A nanobody against the Arabidopsis deacylase GEK1

An arginine stood on a strand at the threshold of a histidine-rich cluster of loops, marking the site considered here on GEK1, the D-aminoacyl-tRNA deacylase of Arabidopsis thaliana. The binder was a nanobody of 123 residues, numbered sequentially rather than by an antibody scheme. All structures and outcomes were computed, and none was measured.

Target sequence: MVTLIVATTADPASINPAAALLAMPGWTAGPILPPDIKSFSNKQTRVIQHDRSIVKEDDLDLRWEEATGEVVDEVIFLSRHTAVSNRPALTVHPIGVLHLKDGESPPQGGKPGWAALPSTRIGPWFRLLKKMAEAHGLVPEFEITLEATHHGPITNKPTMFLEIGSTEEYWKRQDAAQVMALLMWEGLGLGGSEEVGKWKSETGKRKVLLGIGGGHYAPRHMDIALKDDIWVGHLLSGYSLPMEDPTQTKTTPGENYIGGNWRQSIKAAFEATKASFPGGEILAHLDHKSFKGWQKKAITEFLAEESINVGKPNDFT

Starting nanobody: EVQLVESGGGLVQPGGSLRLSCAASGFTFSSYEMSWVRQAPGKGLEWVATIYTGGGSTDYVDSVKGRFTISRDNAKKSLYLQMNSLRAEDTAVYYCARVSDDFWSGYYGMDVRGQGTLVTVSS

The two are predicted to dock like this:
Amino acid sequence: MVTLIVATTADPASINPAAALLAMPGWTAGPILPPDIKSFSNKQTRVIQHDRSIVKEDDLDLRWEEATGEVVDEVIFLSRHTAVSNRPALTVHPIGVLHLKDGESPPQGGKPGWAALPSTRIGPWFRLLKKMAEAHGLVPEFEITLEATHHGPITNKPTMFLEIGSTEEYWKRQDAAQVMALLMWEGLGLGGSEEVGKWKSETGKRKVLLGIGGGHYAPRHMDIALKDDIWVGHLLSGYSLPMEDPTQTKTTPGENYIGGNWRQSIKAAFEATKASFPGGEILAHLDHKSFKGWQKKAITEFLAEESINVGKPNDFT
Amino acid sequence: EVQLVESGGGLVQPGGSLRLSCAASGFTFSSYEMSWVRQAPGKGLEWVATIYTGGGSTDYVDSVKGRFTISRDNAKKSLYLQMNSLRAEDTAVYYCARVSDDFWSGYYGMDVRGQGTLVTVSS
């Protein structure tokens, strides 16, 4: 089983970290994936380089298996981060498109109501990235942060994105690209050290964070993710939890239903997180300040109904 | 300052055509995925089409596939929407949007800045 790292030549924040990684020892040329995608191999790691939008090339894990016979264990995407603020950042996040309903077309790939299997490495690699960025002098210039679950492409195996942001000047930064390459080198154990962030059957008692609410950069959930030995699943921002205000809708008298896609979003993210962390203790952490009272009550009742345990920060030990 | 200025709207009969333009400034245009979104009277924003960086791949909402074509000219920092076989339900204010991971303006990641251009499809 192999780790598939995906880069695109269309994006310097993608191709430059891939190039930095490929400059390290042990890489050999691999097969050409149809239609014309170059690949490279080192131990159990495969790097592929295509030339299209990183969020629109679906099913690369299955396509790798079809072309090579090798089963993909996980997928890691290298990408730029864009931000309205234009501030520099190094980011890690799971993917999914949880705010859209069936029949809506997602402009940034994926499919409506879908959460990819989150990579088990998100939490451990976020902490490792922060440490490496500090050691290499990128902090405080670059903010090191998680992002909430968003966009595609469609994958079938545990997935994460590693990103450099947030403008062309920073996408091209070679020191940032080198730190991302070092993260992958050390995290995958390519230099001979023990790899970081792989979930094993004997790991099964560890706490797994399911973030509910908050903004795109998950500020309240990040405090938990910085703790030692905490694993991270999906992080649902407020935009992934559409809830229709019952006082603003014309409903049938006697109805107490709260509309919107929030139940499906929570369920999809929980089930994907559960699938990535067999035997793990998943704790939903609510960013309480991001919810009105009626929202918090509805979410808490739904979590209880679904037997999803709620965790306060101190429960993550 | 990021600016997006839409033009080319107007009154057209059903079955007609229009070409919308968007002039961009204040950012590296070629580095961003760009979208058209629209707002019909009394409704929220609806995503229409996106054109991606690198290779120029495109994506469309189902209701306009085969009728609308999004394109860009990076040298002129311009985004276009060719609208053919127009229908009454295409009546809306059309906005040019910059795609951004951390911004939300009514539809996932669409940074709408301009005043839009009105398209009216009526006999």

Each round was built on and compared with the template, the best design up to that point.

Round 1 introduced p.Thr50Val + p.Trp104Asp, and the predicted effect on binding was highly favorable. The starting nanobody had no reliable placement on the target. Now Val50 in CDR2 rested on target Pro107, while Asp104 in CDR3 lay against target Gly215 and His216, hydrogen-bonding to the latter's backbone. Valine suits a nonpolar proline ring and aspartate suits exposed backbone, so either could have contributed. Both were kept.

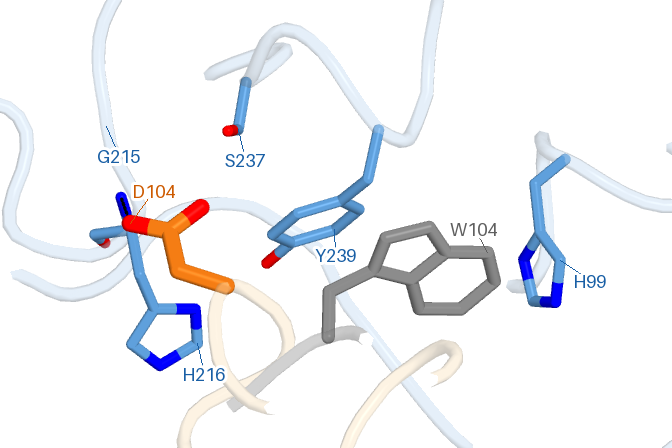
The p.Trp104Asp site, with the old side chain gray, the new one orange, and target residues including Gly215 and His216 blue. Dashes in these pictures mark polar contacts in a single prediction; the text goes by what most predictions agree on, which may be fewer bonds.

With p.Thr28Asn + p.Gly54Tyr + p.Tyr108Asn in place, the binder of round 2 was predicted to fall far short of the template. Thr28 in CDR1 had hydrogen-bonded to target Glu168, Gly54 in CDR2 had grazed the target around Arg52, and Tyr108 in CDR3 had leaned on target His99 and Tyr239. No dependable arrangement remained, perhaps through lost contacts or crowding at the former glycine, and the set was discarded.

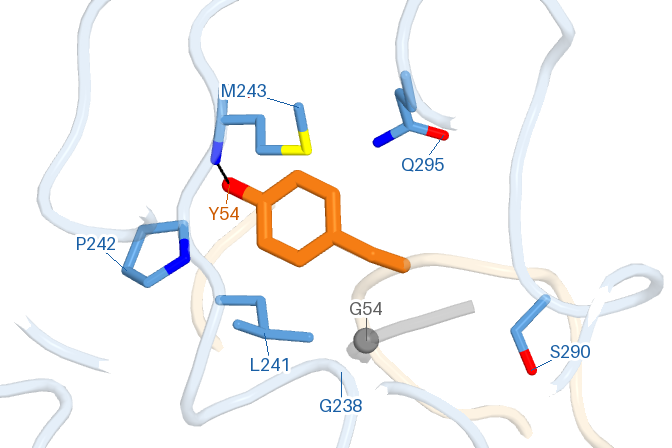
The p.Gly54Tyr site, with the old binder laid onto the new pose near target Leu241, Pro242 and Met243.

Round 3 brought p.Ser57Glu + p.Ser100Thr + p.Phe103Trp, and the computed verdict was slightly stabilizing. In CDR2, Glu57 reached target Lys56 and formed a salt bridge with target Arg52, where serine had found no steady partner. In CDR3, Thr100 packed against target Thr82 instead of hydrogen-bonding to its backbone. Trp103 kept phenylalanine's contacts with target Gln108, His150 and Tyr239, and its larger ring added His99 and His151. All three entered the template.

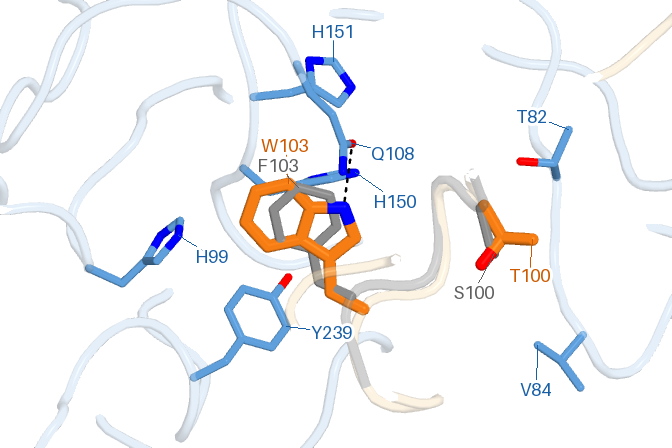
The p.Phe103Trp and p.Ser100Thr sites with target Thr82, His99, Gln108, His150, His151 and Tyr239.

In round 4, the modeled interaction between the target and the p.Ser31Trp + p.Glu57Trp + p.Asp102Met + p.Asp111Met variant suffered severely. Ser31 in CDR1 had met target Arg80 and Trp171, Glu57 had supplied the salt bridge, and the two CDR3 aspartates had lined the target's Thr82 to Val84 loop. Larger, greasier side chains probably fitted these positions poorly. The variant had no convincing placement and was dropped.

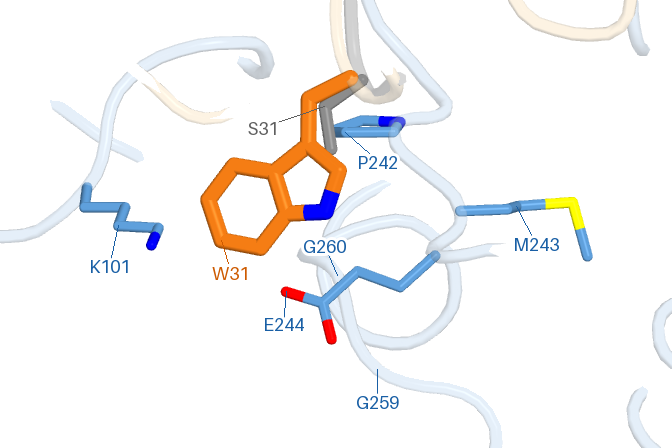
The p.Ser31Trp site, with the old binder laid onto the new pose near target Pro242, Met243 and Glu244.

With p.Thr53Ser + p.Gly56Ser + p.Val99Met + p.Asp101Glu in round 5, predicted binding improved over the template. The two CDR2 positions remained marginal to the interface, and Met99 in CDR3 touched target Gln108 as valine had. Glu101 kept its backbone hydrogen bonds to target Thr82, His150 and His216 but lost aspartate's side-chain bonds to target histidines. Elsewhere, Glu57 gained a hydrogen bond to target Ser53, and Thr100 and Asp102 gained packing on target Ala83 and Val84, although Asp102 lost a backbone bond. These mixed changes singled out no cause, and all four mutations were retained.

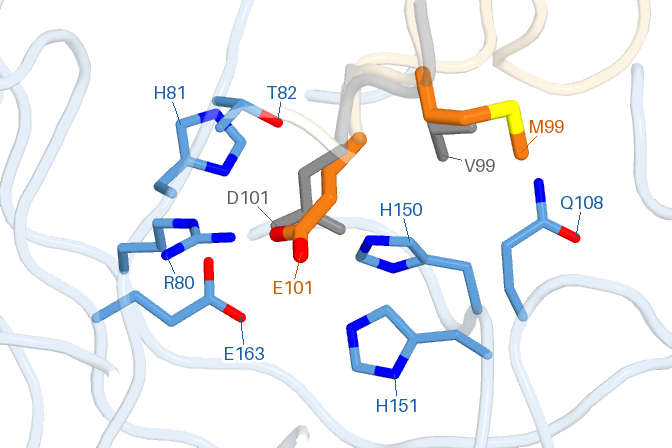
The p.Asp101Glu and p.Val99Met sites with target His81, Thr82, Gln108, His150 and His151.

Round 6 modeled p.Ser31Asn + p.Ser105Phe, which appeared to leave predicted binding about the same. Asn31 added a hydrogen bond to target Glu168, and Phe105 in CDR3 covered target Val84, which serine had only brushed. However, binder Tyr32 left target Trp171, and Glu57 lost its bond to target Ser53. Gains and losses may have canceled, and the template stood.

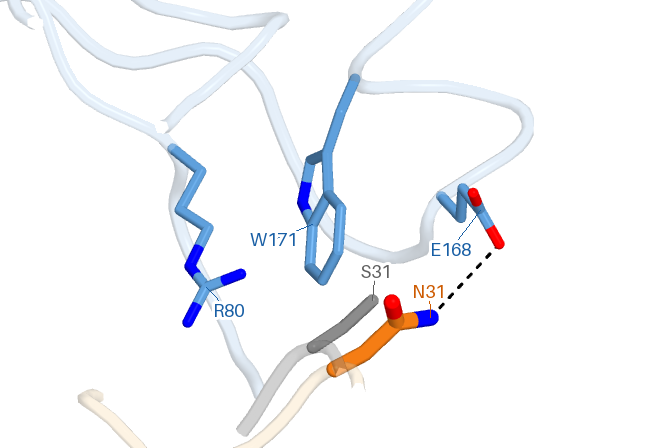
The p.Ser31Asn site with target Arg80, Glu168 and Trp171.

Round 7 introduced p.Ser31Asn + p.Ser105Tyr + p.Gly109Ala, and the predicted effect was highly unfavorable. The nanobody could no longer be placed with confidence. Gly109 in CDR3 had made no steady target contact, so any harm from alanine might have come through the shape of the loop. Nothing was carried forward.

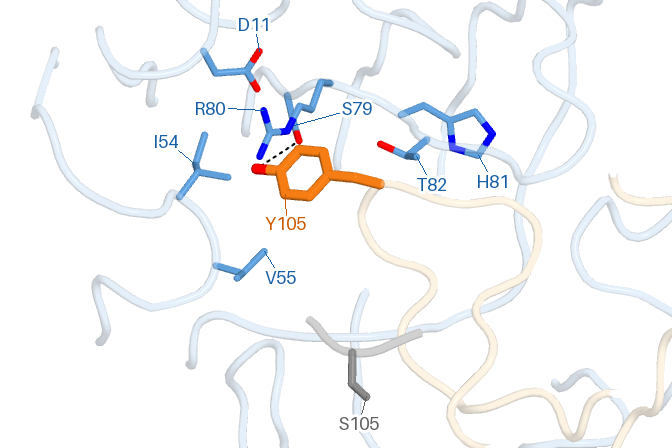
The p.Ser105Tyr site, with the old binder laid onto the new pose near target Arg80, His81 and Thr82.

With p.Ser31Asn + p.Trp103Tyr + p.Ser105Trp in place, the binder of round 8 was expected to underperform the template. Asn31 again reached target Glu168, and Trp105 rested on target Val84. Tyr103 hydrogen-bonded to target Gln108 but gave up His99 and His151, while binder Glu101 lost its backbone bond to target His150. The smaller ring may have filled this region less well, and the variant was set aside.

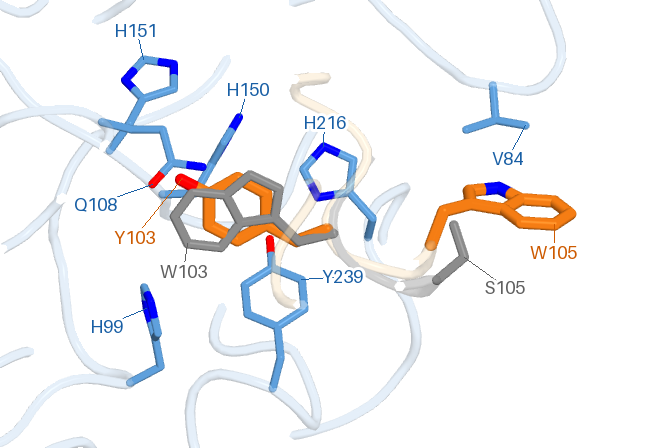
The p.Trp103Tyr and p.Ser105Trp sites with target Val84, His99, Gln108, His150 and His151.

Round 9 brought p.Trp103Tyr + p.Met110Phe, and the computed verdict was slightly destabilizing. Phe110 in CDR3 made fuller contact with target Pro107 than methionine had, but Tyr103 again missed target His99 and His151, and the bond from Glu101 to target His150 again disappeared. The repetition suggested a preference for tryptophan, although neither round isolated it. The template was unchanged.

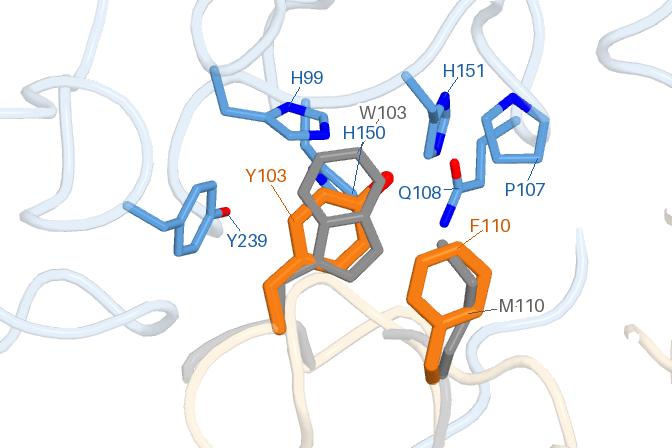
The p.Trp103Tyr and p.Met110Phe sites with target His99, Pro107, His150, His151 and Tyr239.

In round 10, the modeled interaction with the p.Ser31Asn + p.Ser53Thr + p.Ser105Tyr variant benefited. Asn31 bonded to target Glu168, Tyr105 lay on target Val84, and the restored Thr53, like serine, only skimmed target Arg80. Unlike in round 6, Glu57 kept its bond to target Ser53. Since that round also carried Asn31, the difference presumably lay with Thr53, Tyr105 or both. This variant became the template.

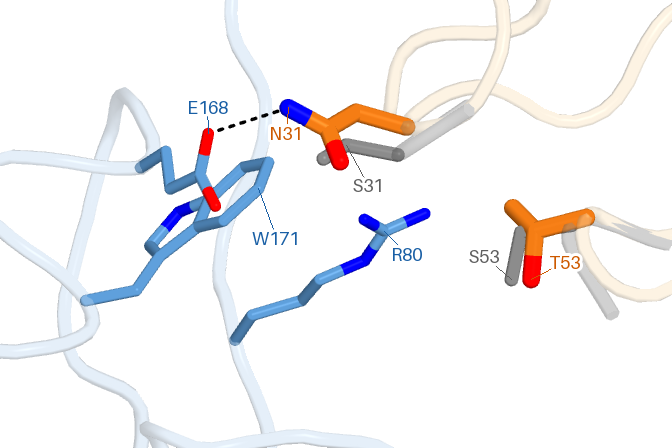
The p.Ser31Asn and p.Ser53Thr sites with target Arg80, Glu168 and Trp171.

With p.Tyr105His alone in round 11, predicted binding improved slightly over the template. Both rings sat against target Val84, so the contacts did not explain the advantage of the smaller one. His105 was adopted.

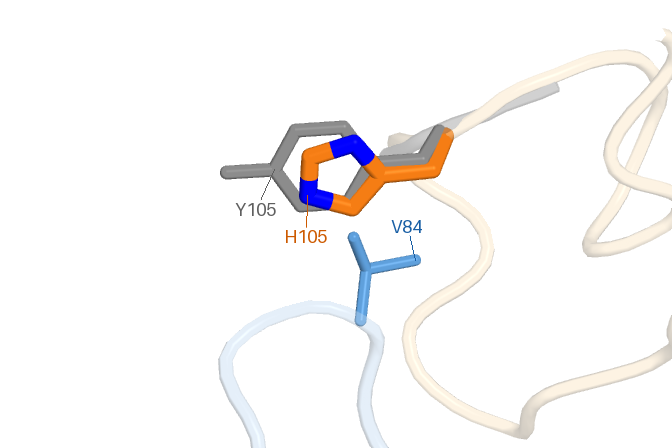
The p.Tyr105His site with target Val84.

Round 12 modeled p.Thr53Ser + p.Asp102Tyr + p.His105Ser, which was predicted to impair binding greatly. Asp102 had nestled among target Ala83, Val84, His216 and Tyr217, hydrogen-bonding to the Val84 backbone. Tyrosine may have been too large for that space, while Ser105 removed the neighboring ring. No trustworthy complex emerged, and the template stayed.

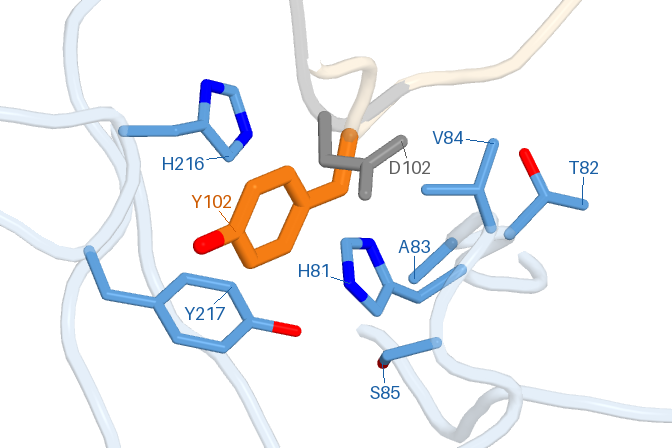
The p.Asp102Tyr site with target Ala83, Val84, His216 and Tyr217.

Round 13 introduced p.Tyr32Trp + p.Thr53Ser + p.His105Phe, and the predicted effect was strongly unfavorable. Trp32 in CDR1 still touched target Thr82, and Phe105 target Val84. Despite some new packing elsewhere, binder Thr100 lost target Thr82, Tyr52 lost target Val55, and Glu57 lost its bond to target Ser53. Only Trp32 distinguished this variant from that of round 6, hinting that its bulk disturbed the fit, though undoing the later gains probably also counted. It was not kept.

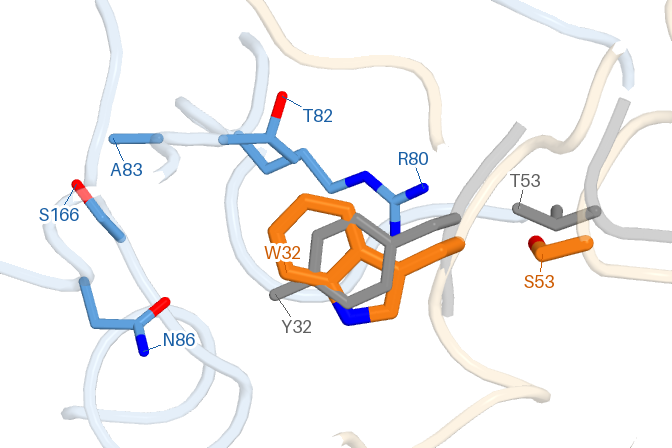
The p.Tyr32Trp and p.Thr53Ser sites with target Arg80, Thr82 and Ala83.

With p.Thr53Ser + p.Thr100Ile + p.His105Tyr in place, the binder of round 14 was predicted to trail far behind the template, and its position on the target became uncertain. Thr100 had fitted against target Thr82 and Ala83, where isoleucine may have been too bulky. Yet this variant shared Asn31, Ser53 and Tyr105 with that of round 7, so that combination could also have explained both results. The mutations were discarded.

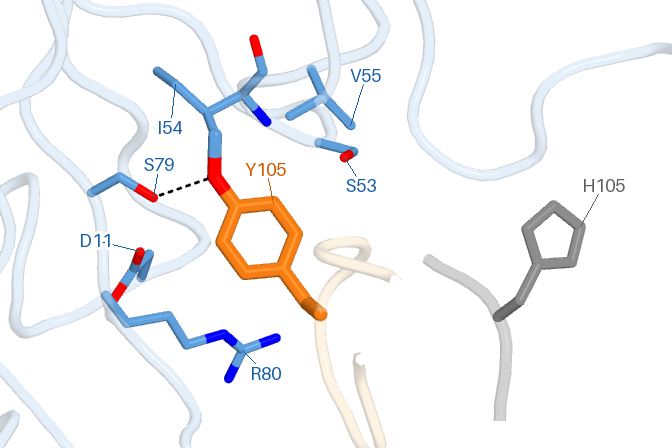
The p.His105Tyr site, with the old binder laid onto the new pose near target Ser53, Val55 and Arg80.

The best design overall was that of round 11, which had a confidently modeled interface and was predicted to bind far better than the start. It carried p.Ser31Asn + p.Thr50Val + p.Gly56Ser + p.Ser57Glu + p.Val99Met + p.Ser100Thr + p.Asp101Glu + p.Phe103Trp + p.Trp104Asp + p.Ser105His.

Final nanobody: EVQLVESGGGLVQPGGSLRLSCAASGFTFSNYEMSWVRQAPGKGLEWVAVIYTGGSETDYVDSVKGRFTISRDNAKKSLYLQMNSLRAEDTAVYYCARMTEDWDHGYYGMDVRGQGTLVTVSS

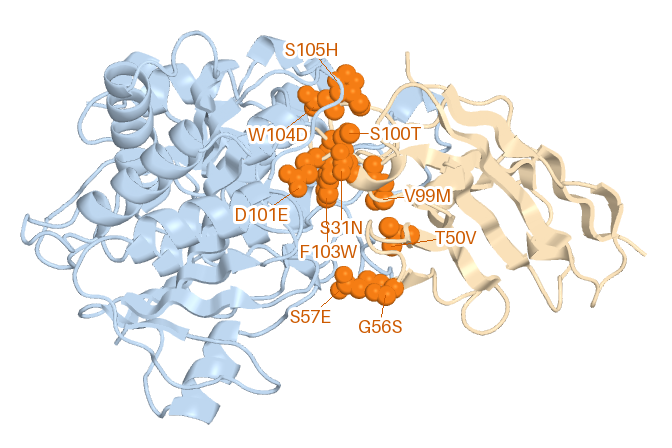
The whole final complex, with the target pale blue, the binder pale orange and side chains that differ from the start as orange spheres.

The predictions favored a binder whose CDR3 carried the interface. Compact polar residues, Thr100 and Asp102, followed the target's Thr82 to Val84 loop, and Glu101 paired backbone to backbone with target Thr82 despite the like charges of target Glu147 and Glu163 nearby. A broad tryptophan at 103 spanned the target's histidines, an aspartate at 104 met the backbone of target His216, and a small ring at 105 covered target Val84.

Around this core, the favored design placed nonpolar Val50 and framework Trp47 on target Pro107, and a hydrogen-bonding Asn31 by target Glu168. Its acidic Glu33, Glu57 and Asp59 faced target Arg80, Arg52 and Lys56, respectively. The predictions disfavored variants with a smaller ring at binder position 103, with Tyr108 replaced, or with bulky substitutions at 31, 32, 54, 57, 100 or 102, and they gave reason to keep Thr53 and Gly109. Each of these cautions came from combined mutations and so remained an inference.